# Mutating a minibinder against L-threonylcarbamoyladenylate synthase

The binder covered a broad surface of its target, L-threonylcarbamoyladenylate synthase from Mycoplasmatota. The first helix of this 92-residue minibinder lay on a largely hydrophobic patch, a long loop crossed polar and charged ground, and two further helices rested against the target's C-terminal strands. Nothing was measured in a laboratory: all structures and outcomes were computed.

Target sequence: MNEYDKLFITTTDTIVGIGGIVSNEVLDALYSIKNRPREKKIIILVSSIDQARTFKEWNERADELAKKVWPGAVTIIINNQGFRMPNQKGLLKLIDSIGPVYMTSANISGQKTISIDQANEVFPNIKNIYNFGKPSGKPSDIYNLDTNEIIKRN

Starting binder sequence: QLGRNTESEFESFVRRMREEREKYGAPLESPQAENKDPNAIEDANGLDVAELLLEQRRRAASGEGAEEVERHRRELLRLVTGLTEEELRRRQ

Computed backbone of the complex, before any changes:
Amino acid sequence: MNEYDKLFITTTDTIVGIGGIVSNEVLDALYSIKNRPREKKIIILVSSIDQARTFKEWNERADELAKKVWPGAVTIIINNQGFRMPNQKGLLKLIDSIGPVYMTSANISGQKTISIDQANEVFPNIKNIYNFGKPSGKPSDIYNLDTNEIIKRN
Amino acid sequence: QLGRNTESEFESFVRRMREEREKYGAPLESPQAENKDPNAIEDANGLDVAELLLEQRRRAASGEGAEEVERHRRELLRLVTGLTEEELRRRQ
Repeated sequence: MNEYDKLFITTTDTIVGIGGIVSNEVLDALYSIKNRPREKKIIILVSSIDQARTFKEWNERADELAKKVWPGAVTIIINNQGFRMPNQKGLLKLIDSIGPVYMTSANISGQKTISIDQANEVFPNIKNIYNFGKPSGKPSDIYNLDTNEIIKRN
Repeated sequence: QLGRNTESEFESFVRRMREEREKYGAPLESPQAENKDPNAIEDANGLDVAELLLEQRRRAASGEGAEEVERHRRELLRLVTGLTEEELRRRQ
């Protein structure tokens, strides 16, 4: 089992992403495979609000917001951590089965995002590739509860 | 379809990850907690939140989009509290 065996590439409701279960090993692998600066934190996808509630960063403000906007293309930032419940049934079932996951765009840092069909070529060391349907291509809105700012994506 | 993977390979991956979760449990705290900058985040779309906020703030400072930023701030307050605009006015 190599360091990338816990990673998977998947369609989401927004773009093709790469991720794995929330752990130090997965986080290290994601920064390595993407050649990504460690200062840039990675968001966590959850299968339900109950799953988000298991994190110490999560609080009542985030909970009230999530009840109104999730599942969907809305990232909630609270206590320095981003969370999202994707609107993609297959991905939700996967996350429900394995637990919350780190997720980021499936691209080498500084390069274009890919289609799911390109995943094996761009990331030949990732065996786990899942297609749950075509992403919208539209990025999520960002609701930052630490700064009380919203970035709407058109 | 499961992209390149077969259903058997998918089921095997899911089983291994569930076993790992059950054996070690989920952490109660994000491993990234040491970084206190709330904007040092890339969302799942690969977009740099800090850069997006800087651009939004720059536009608002020049007067462009300032009304929209204030409208969004009020929207956020309403969503977080669960109160309508009417109920928020009564609490002022």

Each round introduced a pair of mutations into the parent sequence, the best binder up to that point.

## Round 1: Phe10Ile and Leu28Gln

With Phe10Ile and Leu28Gln in place, predicted binding was about the same as for the parent sequence. In the first helix, Phe10 had touched target Leu94 and Tyr130, whereas the smaller isoleucine reached only Tyr130. In the loop, Gln28 preserved a hydrogen bond to target Lys56 that involved only backbone atoms. The parent was retained.

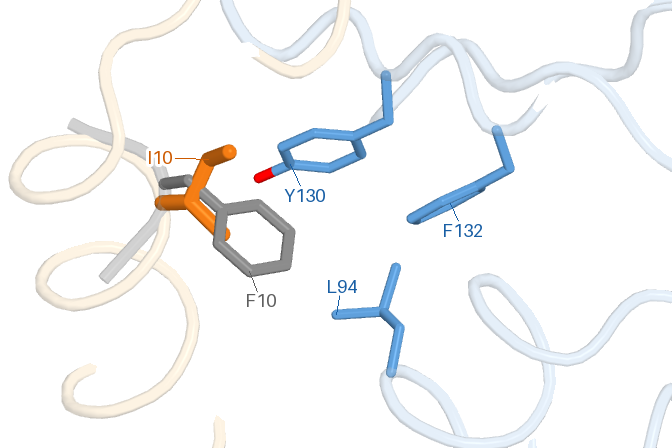
Phe10Ile near target Leu94, Tyr130 and Phe132, with the old side chain gray, the new one orange and target residues blue. The close-ups each come from a single predicted structure, whose polar contacts are dashed; the text goes by what most predictions agree on, which may be fewer bonds.

## Round 2: Arg4Ile and Glu75Met

The variant carrying Arg4Ile and Glu75Met showed essentially no change in computed affinity. Near the binder's N-terminus, position 4 exchanged a hydrogen bond to target Asn120 for packing against Ile129. In the third helix, Met75 gave up the salt bridge to target Lys152 and only grazed Tyr143 and Ile150. Neither polar contact seemed essential, and the parent stood.

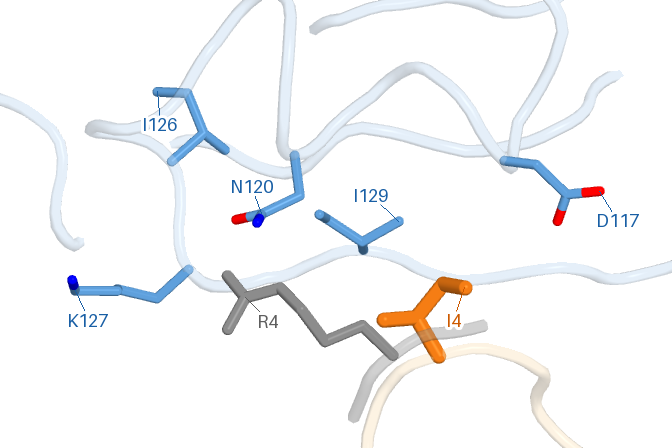
Arg4Ile near target Asn120, Lys127 and Ile129.

## Round 3: Arg4Gln and Ala44Asp

As far as modelled binding went, Arg4Gln with Ala44Asp was beneficial. Loop residue Ala44 had rested against target Ile43 and Met103, with a backbone hydrogen bond to Ser105. Aspartate instead formed a salt bridge with target Arg84, hydrogen-bonded to Thr14 and Ser140, and touched Pro139. A positive charge flanked by hydroxyl groups suits a carboxylate well. Gln4 lost the bond to target Asn120, so Asp44 was the likelier contributor, although it was not tested alone. Both mutations were carried forward.

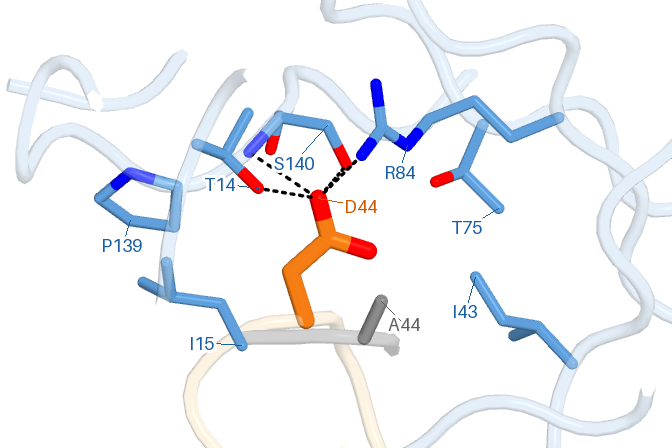
Ala44Asp among target Thr14, Arg84, Pro139 and Ser140.

## Round 4: Gly46Ala and Leu52Ile

Gly46Ala with Leu52Ile appeared to compromise predicted binding. Loop residue Gly46 had brushed target Ser105, while alanine found no lasting contact. In the second helix, Leu52 had leaned on target Ile151, which isoleucine scarcely reached. Reduced loop flexibility or poorer packing could have been responsible. Neither mutation was kept.

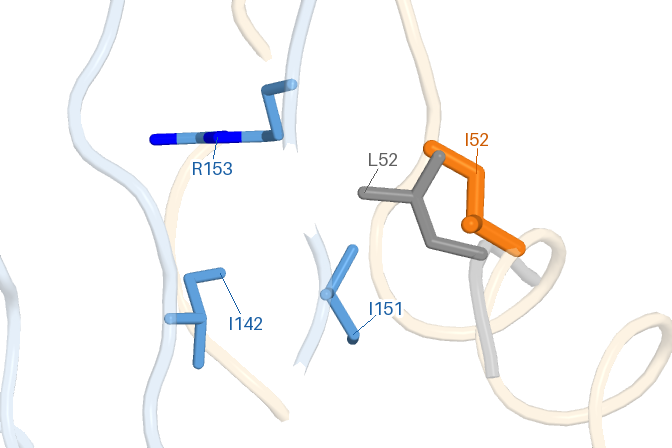
Leu52Ile beside target Ile142, Ile151 and Arg153.

## Round 5: Ser30Asn and Ala40Asn

For Ser30Asn and Ala40Asn, the predicted outcome was a large gain of affinity. Ser30 had hydrogen-bonded to target Gln81 and Tyr102 and, through its backbone, to Glu57. Asparagine reached all of these with its side chain and also lay against target Phe55. Asn40 kept alanine's backbone pairing with target Lys41, adding a hydrogen bond to the Glu39 backbone and packing against Glu39 and Lys40.

An amide both donates and accepts hydrogen bonds, which probably suited these polar loop sites. The individual contributions could not be separated, and both mutations entered the parent sequence.

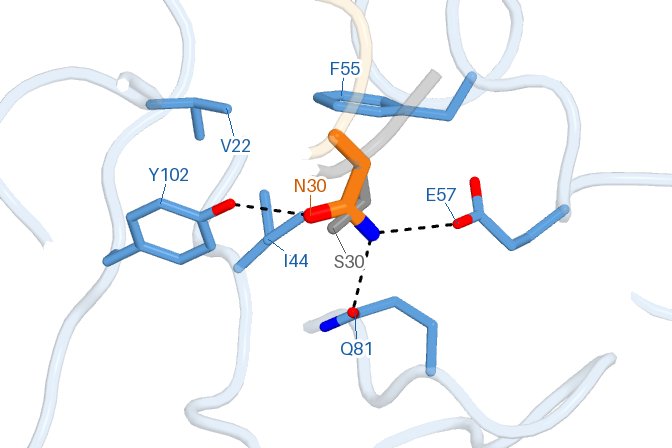
Ser30Asn among target Phe55, Glu57, Gln81 and Tyr102.

## Round 6: Asn39Ser and Gly46Lys

With Asn39Ser and Gly46Lys in place, computed binding was far weaker than for the parent. The backbone of Asn39 had bonded to target Asn80, but serine held no steady contact. Lys46 reached the backbone of target Gln111, while nearby binder Asp44 lost its packing against target Ser140. Together with round 4, this hinted that the loop needed glycine's conformational freedom. The pair was discarded.

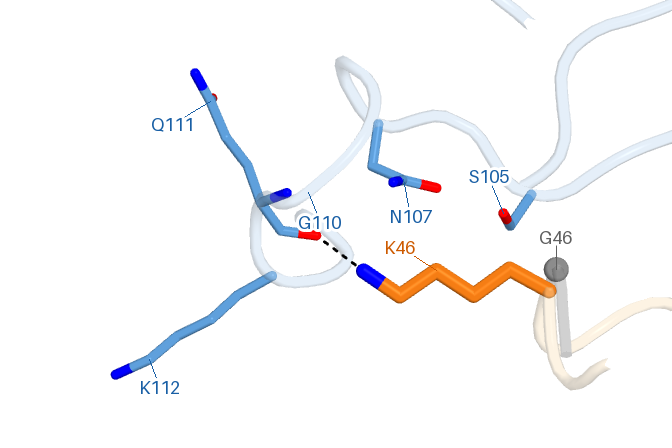
Gly46Lys near target Ser105, Gln111 and Lys112.

## Round 7: Leu28Met and Asp44Trp

The variant carrying Leu28Met and Asp44Trp showed a loss in predicted affinity. Met28 kept leucine's contact with target Pro100 and added Thr54 and Phe55. Trp44, however, touched only target Ile15, abandoning the network with Thr14, Arg84 and Ser140. A bulky, uncharged ring presumably could not replace the carboxylate, and the parent was retained.

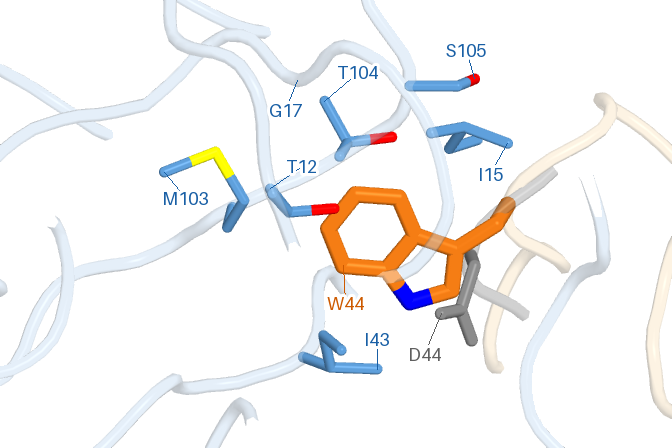
Asp44Trp near target Ile15, Ile43 and Met103.

## Round 8: Met17His and Glu42Val

For modelled binding, Met17His with Glu42Val was detrimental. In the first helix, Met17 had spanned target Lys6, Ile21 and Ile98, but the more polar histidine met only Ile21. In the loop, Val42 retained backbone pairing with target Lys41 and touched Lys40, yet lacked glutamate's salt bridge to Arg36 and hydrogen bond to Thr104. Either change could have explained the result, and neither was kept.

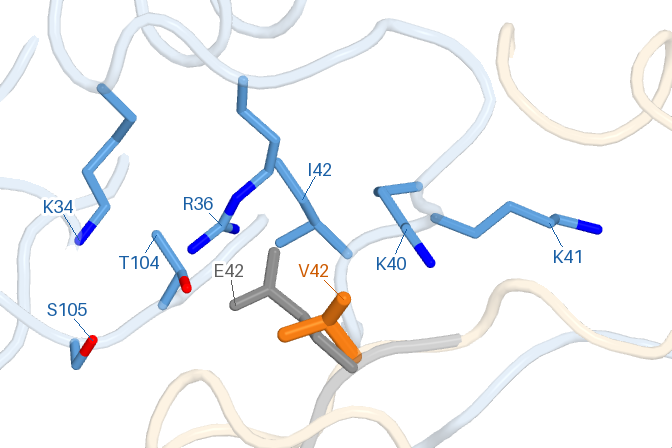
Glu42Val among target Arg36, Lys40, Lys41 and Thr104.

## Round 9: Gln32Arg and Glu42Met

In the prediction, Gln32Arg with Glu42Met appeared to weaken binding. Loop residue Gln32 had nestled among target Leu27, Lys41 and Tyr102, hydrogen-bonding to Tyr31, Gln81 and the Ile42 backbone. Arginine lost these contacts and lay near target Lys56, where like charges would repel. Met42 touched target Arg36 but could not form a salt bridge with it. The parent stood.

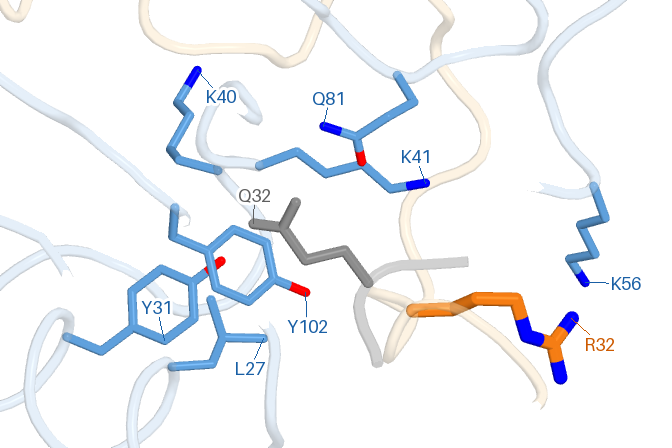
Gln32Arg with target Tyr31, Lys56, Gln81 and Tyr102.

## Round 10: Leu28Ser and Leu76Phe

For Leu28Ser and Leu76Phe, the predicted outcome was a loss of affinity. The small, polar Ser28 let go of target Pro100. In the third helix, Phe76 kept leucine's contacts with target Tyr143, Leu145, Asn148 and Ile150 but lost Leu65, as did binder Leu79. Poorer hydrophobic packing was a plausible cause, although binder Asp48 also lost its salt bridge to target Lys40. Both mutations were dropped.

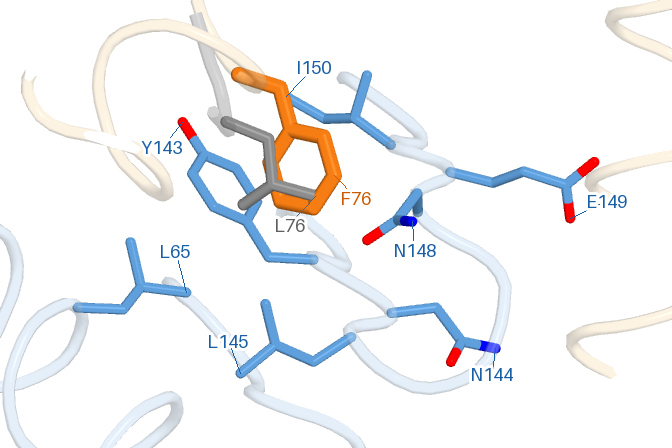
Leu76Phe among target Leu65, Tyr143, Leu145 and Ile150.

## Round 11: Pro31Trp and Leu79Arg

With Pro31Trp and Leu79Arg in place, binding was predicted to be far weaker than for the parent. Pro31 had fitted against target Ser23, Asn24 and Leu27. Tryptophan met target Leu27, Asp28, Tyr31 and Arg38, but its binder neighbor Asn30 lost hydrogen bonds to target Glu57 and Gln81, suggesting a displaced loop. Just beyond the third helix, Leu79 had contacted target Leu65, Lys68 and Tyr143, whereas arginine merely skimmed Lys68. The parent was retained.

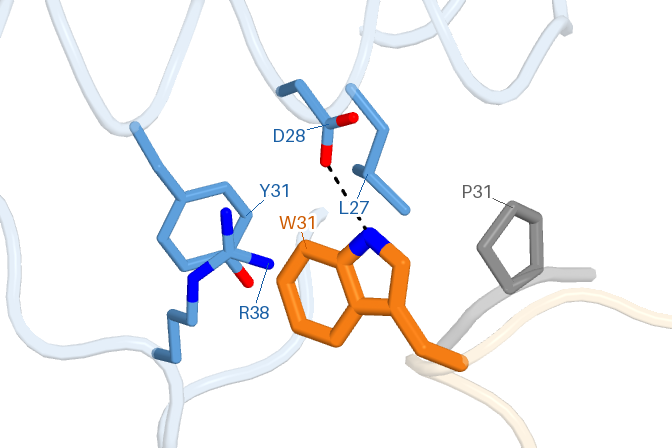
Pro31Trp near target Leu27, Asp28, Tyr31 and Arg38, with the old binder laid onto the new pose.

## Round 12: Leu76Phe and Leu79Val

The variant carrying Leu76Phe and Leu79Val showed a loss in computed affinity. Phe76 again lost target Leu65, this time gaining Glu149. The shorter Val79 kept target Tyr143 and a backbone hydrogen bond to Lys68 but no longer packed against Leu65 or Lys68. Leucine's shape seemed better suited to this patch, although neither mutation was isolated. The pair was discarded.

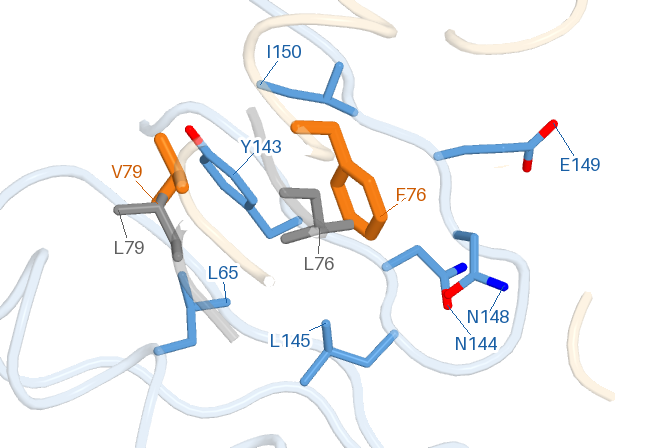
Leu76Phe and Leu79Val near target Leu65, Tyr143, Glu149 and Ile150.

## Round 13: Asp37Lys and Val80Pro

As far as predicted binding went, Asp37Lys with Val80Pro was beneficial. Loop position 37 kept its backbone hydrogen bond to target Asn80, and its reversed charge allowed a salt bridge with target Glu39. Position 80 moved from target Arg61 to Glu64, while binder Leu76 lost target Leu65 and gained a backbone hydrogen bond to Arg61. Better charge pairing, a stiffer backbone after the third helix, or both may have helped. Both mutations joined the parent sequence.

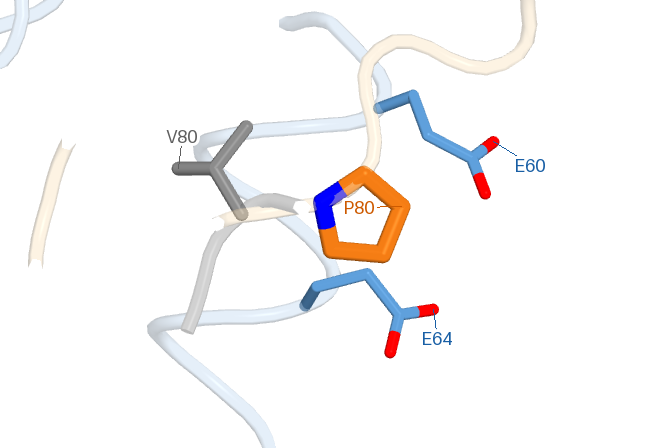
Val80Pro beside target Glu60 and Glu64, with the old binder laid onto the new pose.

## Round 14: Met17Phe and Val49Thr

Met17Phe with Val49Thr appeared to compromise modelled binding severely. Phe17 kept methionine's contact with target Ile98 but exchanged Lys6 for Ile21. In the second helix, Val49 had touched target Ile77, whereas threonine met Ile142. A rigid ring at one site and a hydroxyl among hydrocarbons at the other may have fitted poorly, but these modest contact changes did not explain the size of the loss. Neither mutation was kept.

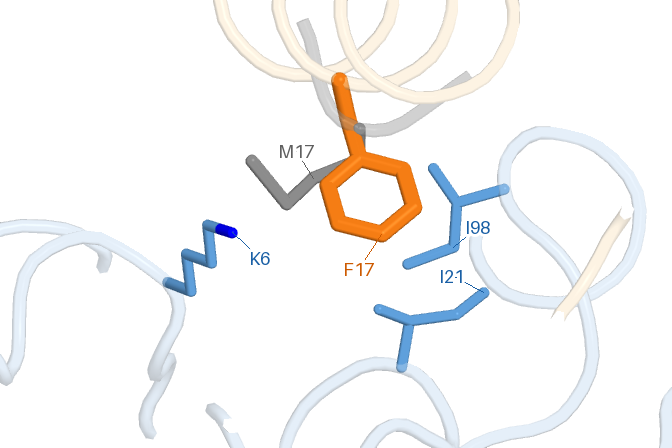
Met17Phe among target Lys6, Ile21 and Ile98.

## Round 15: Asn5Phe and Leu79Trp

For Asn5Phe and Leu79Trp, the computed outcome was a loss of affinity. Ahead of the first helix, Asn5 had hydrogen-bonded to the backbone of target Lys127 and Ile129. Phenylalanine lay along the same segment but had no polar group to make those bonds. Trp79 kept target Leu65 and gained Lys68, giving up Arg61 and Glu64. Added bulk apparently did not repay the lost contacts, and the parent stood.

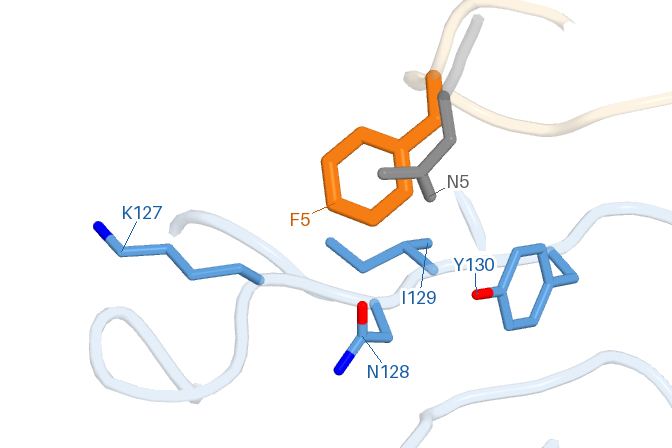
Asn5Phe beside target Lys127, Asn128, Ile129 and Tyr130.

## Round 16: Leu28Ala and Asp44Ala

With Leu28Ala and Asp44Ala in place, predicted binding was weaker than for the parent. Ala28 lost leucine's packing against target Val22, Phe55 and Pro100. Ala44 returned to target Ile43, Met103 and Ser105, leaving Thr14, Arg84 and Ser140. This agreed with the role inferred for aspartate in rounds 3 and 7, although the truncation at position 28 may also have mattered. Both mutations were dropped.

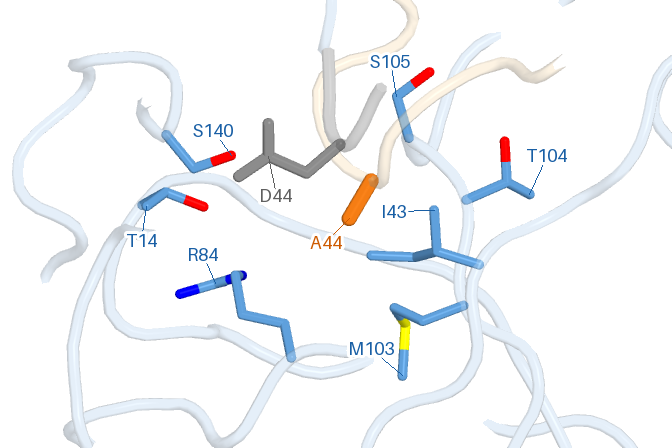
Asp44Ala among target Thr14, Ile43, Arg84, Met103 and Ser140.

## The resulting design

The best design came from round 13 and carried Arg4Gln, Ser30Asn, Asp37Lys, Ala40Asn, Ala44Asp and Val80Pro. It was predicted to bind far better than the starting design, and its interface was modelled with confidence.

Final binder sequence: QLGQNTESEFESFVRRMREEREKYGAPLENPQAENKKPNNIEDDNGLDVAELLLEQRRRAASGEGAEEVERHRRELLRLPTGLTEEELRRRQ

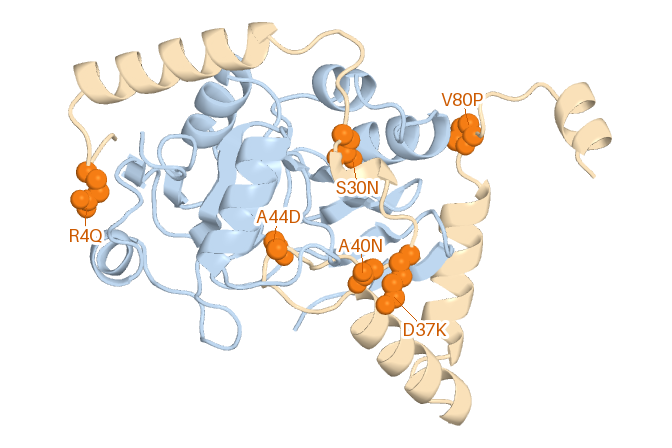
The whole final complex, with the target pale blue, the binder pale orange and side chains that differ from the start as orange spheres.

## What this target wants from a binder

Because mutations came in pairs, preferences at single positions remained inferences. Above all, the predictions favored a long loop matched to the target's polar groups. They preferred Asn30 and Gln32 around target Gln81 and Tyr102, Asn40 and Lys37 beside target Glu39, and the acidic Glu42 and Asp44 opposite target Arg36 and Arg84, respectively. Pro31 and Gly46 probably helped the loop hold its shape.

On the flanks, the predictions favored Asn5 for bonding to the target backbone, and moderately sized nonpolar side chains for packing: Met17, Leu28, Val49, Leu76, Leu79 and Pro80. Binder positions 4, 10 and 75 tolerated change, and position 28 accepted glutamine in the starting design.

The changes to avoid, by these predictions, were removing the loop's acids at positions 42 and 44, replacing Gly46, placing arginine at 32 or 79, and introducing aromatic rings at 5, 17, 31, 44, 76 or 79.